# Side-chain replacements in a minibinder against an ArsR family regulator

The target was a bacterial transcriptional regulator of the ArsR family. Its binding site spanned helices, strands and loops, offering backbone hydrogen-bonding groups, a small nonpolar patch and several basic side chains.

Target sequence: MLRAMGDPERLRLMTLLEPGEVCVSAIAAYFNEQLSTVSQRLKVLRNEDLVLTRRSGKHLYYRLADGHVRHILANALSHAAEVLPSPASKPLPVPLPTESSP

Starting binder, a helical design of 84 residues: NELDELYNRILEARSAIENREFGAAMAIITAGLRRLRAVRRRFRRRRRRGRGVPEELEDLLNEAMGMADDLRNLLLRAMEEASQ

The two are predicted to dock like this:
Amino acid sequence: MLRAMGDPERLRLMTLLEPGEVCVSAIAAYFNEQLSTVSQRLKVLRNEDLVLTRRSGKHLYYRLADGHVRHILANALSHAAEVLPSPASKPLPVPLPTESSP
Amino acid sequence: NELDELYNRILEARSAIENREFGAAMAIITAGLRRLRAVRRRFRRRRRRGRGVPEELEDLLNEAMGMADDLRNLLLRAMEEASQ
């Protein structure tokens, strides 16, 4: 966990996942990055047990692993926000599929 | 790599849809899906021959195909709305 928090690219990925799960292609579009680059970074987070995956159709969705991870991330972001205000969020480029799938 | 290139090419259809260039968008998506299916056939052949396909490449293939399917559905919906 602490190794991912020291990597700003991985921290940004986790922040994007905080509101809910996101598929790899939407993440790649959001950061304007190659699909393979984003997929590799996400697999590192999965191997560190910071994120979980869910397959729905052909998409692989990533989400934060549990509430403990969410709380640690929220505390880290809150500490940073005390120093600087948060920038306005930007919309996801691809709509998420419905979350009603089993 | 090949899957990144195919993915990026297919993603250009999104801009074409937004610009109401529906013919161009359909051509991009159709050609992209054909090429992705060819990659999928290569992966299936490798598995049948006992050679593994890295999980990363299978995940990339599936994601690219999913995005292409989503864009095709978006395109069809946009074309229907434009005709009303």

Every structure and effect on binding described here was computed rather than measured. All replacements were made in the binder, and each mutant was built from and compared with the running best, initially the starting design.

## 1. Asp4Asn and Glu56Asp

Asp4, in binder helix 1, lay against target Gln34 and hydrogen-bonded to the Ser36 side chain and the Leu35 and Ser36 backbone. Binder Glu56, in helix 3, rested on target Lys43. With both replaced, predicted binding fell sharply.

The mutant could not be placed reliably on the target, leaving its contacts unknown. Asparagine resembles aspartate in shape but lacks its charge, and may have been a weaker hydrogen-bond acceptor.

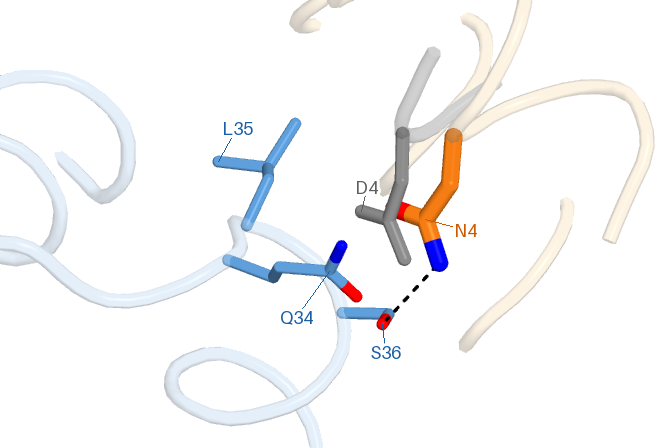
Asp4Asn beside target Gln34, Leu35 and Ser36, with the old side chain gray, the new one orange and target residues blue. In every panel, a dashed line is a polar contact in that particular model; a bond that most other predictions lack is treated as absent in the text.

## 2. Glu55Asp and Leu60Phe

In binder helix 3, Glu55 formed a salt bridge with target Arg46, and Leu60 sat against target Leu35 and Ser36. The mutant was predicted to bind far less readily.

No dependable pose emerged. The shorter acid may have missed the arginine, or the aromatic ring may have crowded the interface.

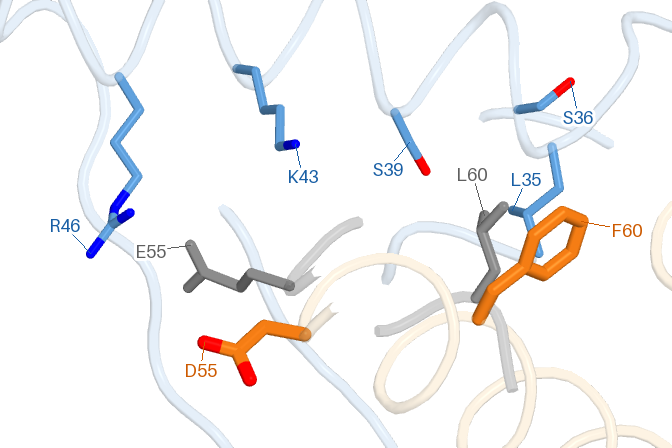
Leu60Phe and Glu55Asp with target Leu35, Ser36, Ser39, Lys43 and Arg46.

## 3. Asp4Gly and Glu56Gln

Binder Asp4 engaged target Gln34 through Ser36, while binder Glu56 met target Lys43. In the model, this pair appeared to impair binding severely.

The new contacts were uncertain. Glycine has no side chain for hydrogen bonding and tends to loosen helices, although losing a negative charge near the lysine could also have mattered.

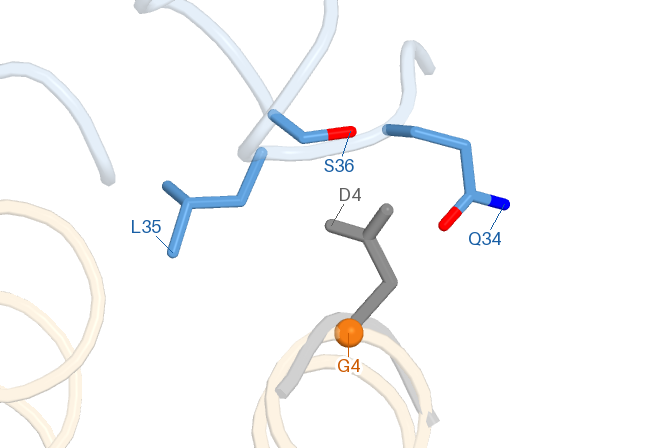
Asp4Gly, laid onto the earlier design's pose, with target Gln34, Leu35 and Ser36.

## 4. Glu63Leu and Asp69Glu

Glu63, in binder helix 3, nestled among target Val24, Ser25, Leu35 and His59. It hydrogen-bonded to the target's Ser25 and His59 side chains and its Ser25 and Leu60 backbone. Binder Asp69 paired with target Lys58. The predicted effect was strongly unfavorable.

No reliable complex resulted. Leucine cannot make side-chain hydrogen bonds, a plausible cause, though the longer acid at position 69 may have contributed.

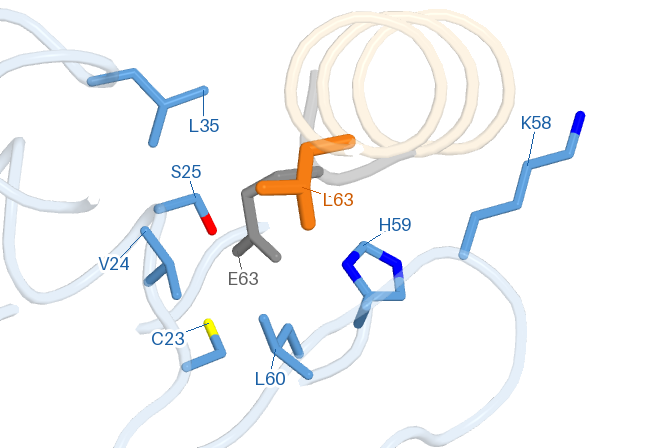
Glu63Leu with target Val24, Ser25, Leu35, His59 and Leu60.

## 5. Asp4Glu and Glu63Asp

These replacements lengthened the acid bonded to target Leu35 and Ser36 and shortened the one bonded to target Ser25 and His59. The modelled interface was likely much worse than that of the running best.

The binder's placement was unresolved. Both charges were conserved, suggesting that side-chain length mattered at one or both positions.

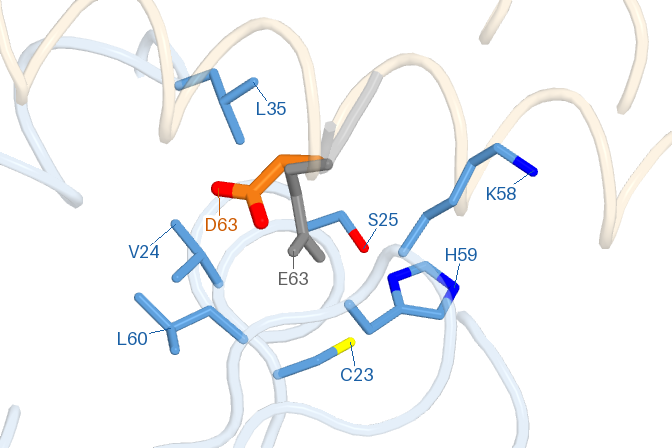
Glu63Asp, superimposed on the earlier design's pose, with target Val24, Ser25 and His59.

## 6. Met65Gln

Met65, in binder helix 3, only grazed target Lys58. With glutamine there, predicted binding went down.

No trustworthy pose was found, and so faint an original contact did not explain the loss.

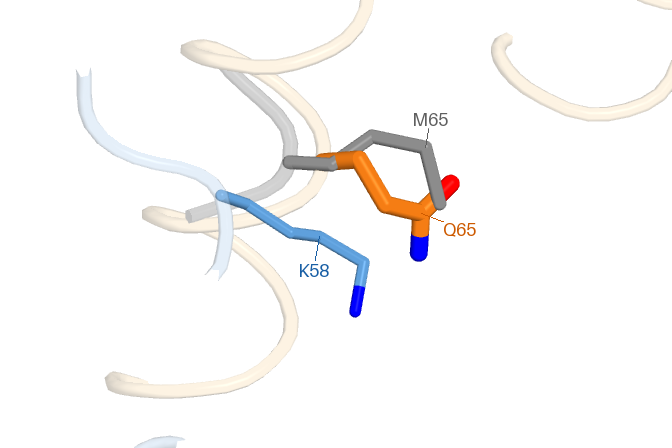
Met65Gln beside target Lys58.

## 7. Arg14Lys and Glu63Asp

Arg14, in binder helix 1, brushed target Val94, whereas binder Glu63 bridged target Ser25 and His59. This mutant was expected to bind much less readily.

Its contacts could not be assigned. Shortening the extensively engaged glutamate seemed the likelier cause, but the replacements were not tested separately.

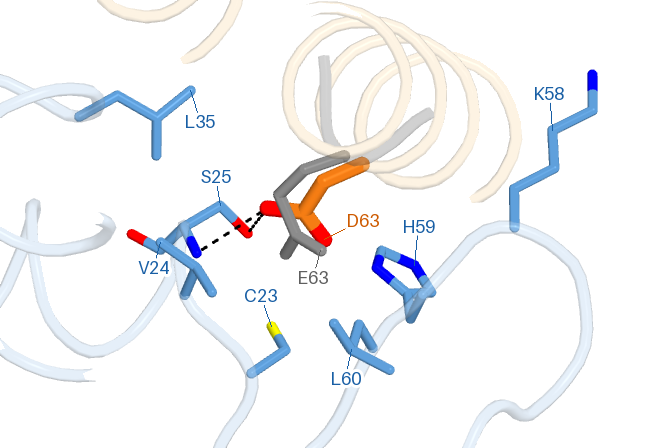
Glu63Asp with target Val24, Ser25, Leu35 and His59.

## 8. Met65Tyr

An aromatic side chain replaced the flexible methionine that lightly touched target Lys58. The replacement appeared to impair modelled binding.

The pose was uncertain. Since glutamine also fared worse, methionine's flexible, nonpolar character may have suited this position.

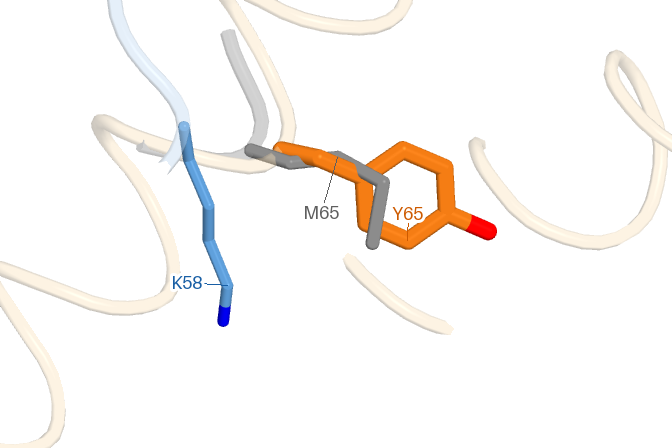
Met65Tyr beside target Lys58.

## 9. Asn1Leu and Glu63Ser

Asn1, at the binder's amino terminus, made marginal contact with target Ser36, and binder Glu63 hydrogen-bonded to target Ser25, His59 and Leu60. The computed verdict was unfavorable.

No pose could be trusted. Serine was probably too small to reproduce the glutamate's contacts. Why the loss was milder than in the earlier mutants at position 63 remained unexplained.

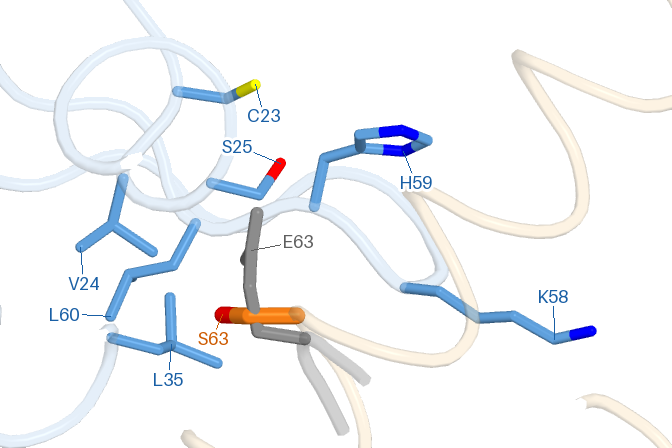
Glu63Ser with target Ser25, His59 and Leu60.

## 10. Asp59Ala and Leu60Asn

In binder helix 3, Asp59 formed a salt bridge with target Arg55, and Leu60 leaned on target Leu35 and Ser36. The predicted interface was likely far poorer than that of the running best.

The complex was poorly defined. Alanine removed a charge and asparagine put a polar group in place of a nonpolar one, and either could have been costly.

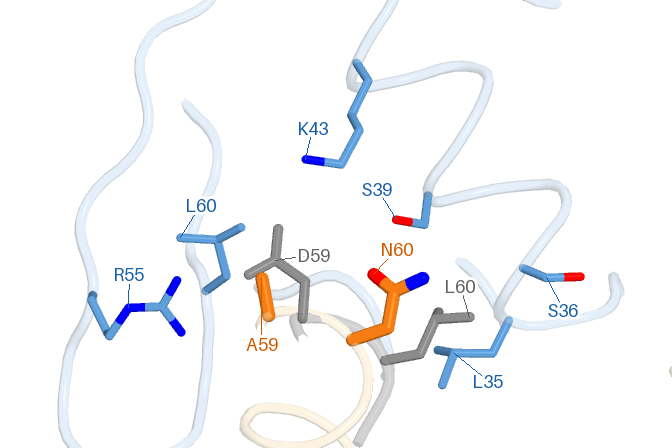
Leu60Asn and Asp59Ala, laid onto the earlier design's pose, with target Leu35, Ser36, Arg55 and Leu60.

## 11. Asp4Tyr

Binder Asp4, the hydrogen-bond partner of target Leu35 and Ser36, was replaced alone. Predicted binding dropped steeply.

Although the new contacts were unknown, this mutant isolated position 4. A small carboxylate suits the exposed backbone NH groups at the start of a helix, which could explain why neutral, longer and bulkier residues all accompanied losses.

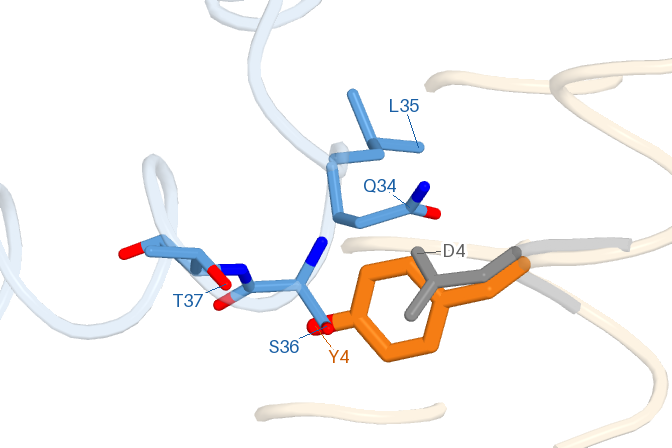
Asp4Tyr, overlaid on the earlier design's pose, with target Gln34, Leu35, Ser36 and Thr37.

## 12. Leu60Phe and Glu63Asp

Binder Leu60 and Glu63, about one helical turn apart, both touched target Leu35. With the first enlarged and the second shortened, the binder was predicted to engage far less readily.

No dependable arrangement emerged. Either replacement might have spoiled the fit around the target leucine.

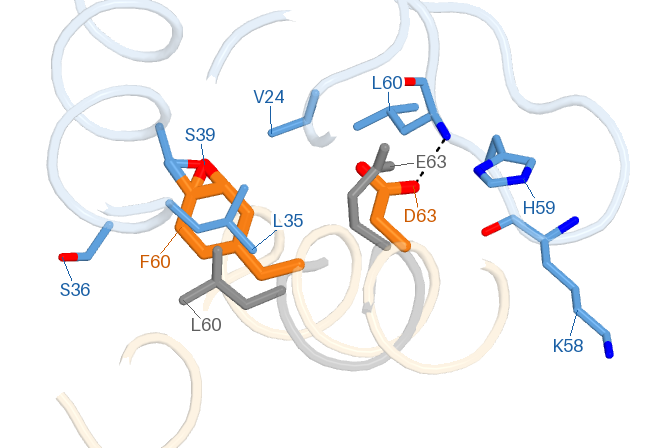
Glu63Asp and Leu60Phe with target Val24, Leu35, Ser36 and His59.

## 13. Asp70Ile

Asp70, in binder helix 3, hydrogen-bonded to target His59. Isoleucine appeared to impair predicted binding greatly.

The mutant had no reliable pose. A hydrocarbon side chain cannot keep that hydrogen bond, suggesting that the histidine needed a polar partner here.

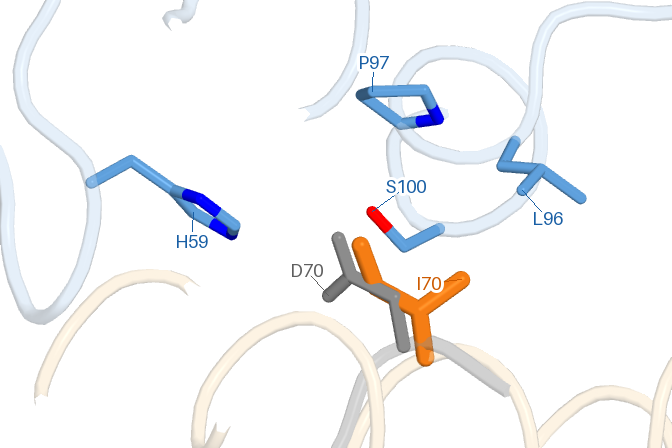
Asp70Ile with target His59, Leu96, Pro97 and Ser100.

## 14. Asp4Thr and Glu55Asp

Binder Asp4 bonded to target Leu35 and Ser36, and binder Glu55 paired with target Arg46. The prediction was strongly unfavorable, and the starting design remained the running best.

The new contacts were unresolved. Threonine's hydroxyl was probably a poor substitute for a carboxylate, though shortening residue 55 may have added to the loss.

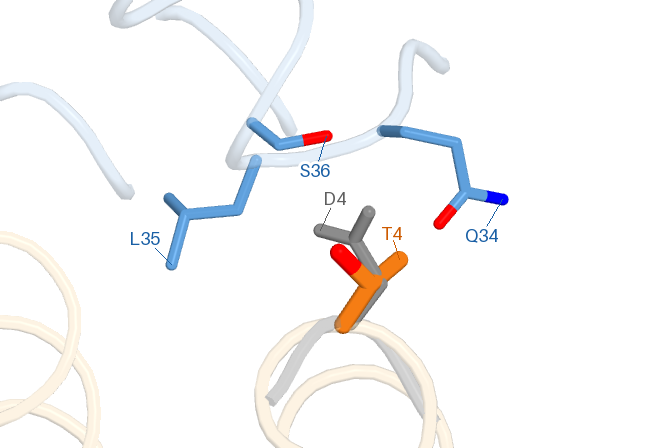
Asp4Thr, laid onto the earlier design's pose, with target Gln34, Leu35 and Ser36.

## 15. Leu74Phe

Leu74, in binder helix 3, had no persistent contact with the target. With phenylalanine, the modelled interface was likely better than that of the running best, and the replacement was carried forward.

Phe74 lightly touched target Pro97 and Glu99, and binder Asn62 came to rest against target Lys58. The larger ring may have extended the interface toward the target's proline-rich tail, since aromatic rings pack well on prolines, but such light contacts were only a partial explanation.

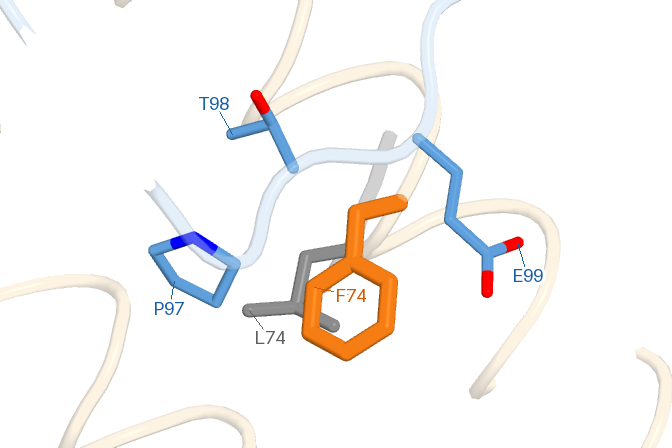
Leu74Phe with target Pro97, Thr98 and Glu99.

## 16. Tyr7His and Asn62Ser

In the running best, Tyr7 of helix 1 hydrogen-bonded to the backbone of target Ser25 and Ala29 and lay against Ser25, Ala28 and Leu35. Binder Asn62 rested on target Lys58. The mutant was predicted to bind far more readily, and both replacements joined Phe74 in the running best.

His7 hydrogen-bonded to the side chain of target Ser25 and stayed against Ser25 and Leu35. Binder Ser62 hydrogen-bonded to target Arg55 and the Lys58 backbone. The smaller polar residues may have fitted this surface more closely, but neither could be credited alone.

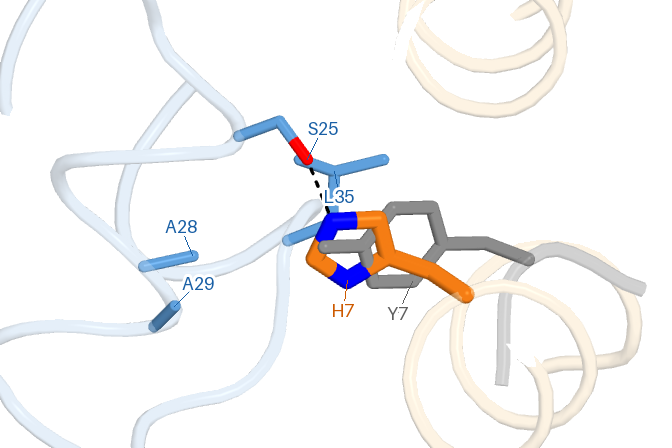
Tyr7His with target Ser25, Ala28, Ala29 and Leu35.

## 17. Glu56Asp and Glu63Asp

Binder Glu56 now only skimmed target Lys43, while binder Glu63 combined a hydrogen-bond network with packing against target Val24, Ser25, Leu35 and His59. With both acids shortened, predicted binding fell sharply, and the running best was retained.

Asp56 gained a salt bridge to target Lys43. Asp63 kept the network and added bonds to target Ser25, but traded its former packing for contact with Cys23. Elsewhere, binder His7 switched its hydrogen bond to the target's Ser25 backbone, binder Leu60 shifted from target Ser36 to Ser39, binder Asp59 met target Leu60, and binder Met65 lost its packing on target Lys58. The disturbed packing may have outweighed the added polar contacts.

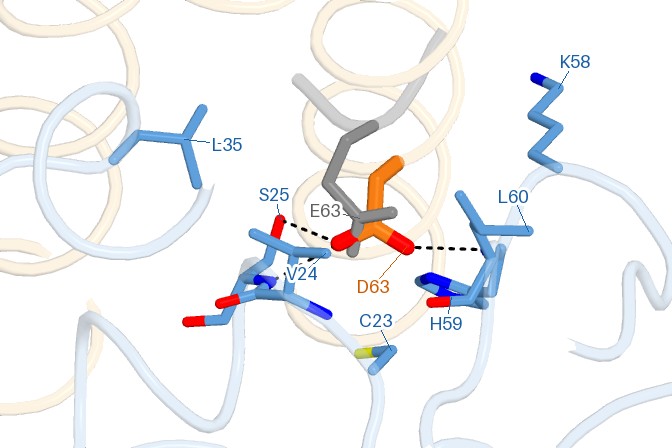
Glu63Asp with target Cys23, Val24, Ser25, Leu35 and His59.

## What the target wants from a binder

The best design overall was mutant 16, which carried Tyr7His, Asn62Ser and Leu74Phe. Its interface was modelled with confidence, and its predicted binding was far better than at the start.

Final sequence: NELDELHNRILEARSAIENREFGAAMAIITAGLRRLRAVRRRFRRRRRRGRGVPEELEDLLSEAMGMADDLRNFLLRAMEEASQ

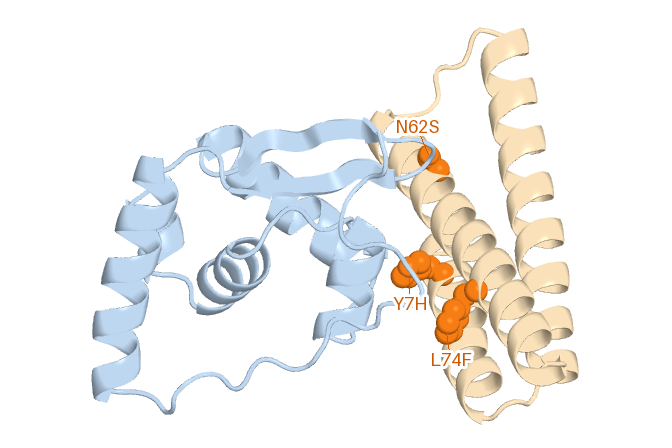
The final complex, with the target pale blue, the binder pale orange and the side chains changed by Tyr7His, Asn62Ser and Leu74Phe as orange spheres.

The predictions favored precisely placed acids on the binder: Asp4 at target Leu35 and Ser36, Glu63 between target Ser25 and His59, and Asp70 beside His59. Single replacements supported the importance of positions 4 and 70, whereas Glu63 was changed only in pairs, always with a loss. Around these, binder Asp59 and Asp69 paired with target Arg55 and Lys58, while binder Leu60 and Met65 supplied nonpolar packing.

Predicted gains came from compact hydrogen-bonding residues at binder positions 7 and 62, taken together, and from an aromatic ring at 74, which lay on target Pro95 in the final complex. The predictions argued against removing the central acids, putting glutamine or tyrosine at 65 and, on paired evidence only, putting phenylalanine or asparagine at 60. Conserving charge was no safeguard, since every mutant that included an exchange between aspartate and glutamate was predicted to bind far worse.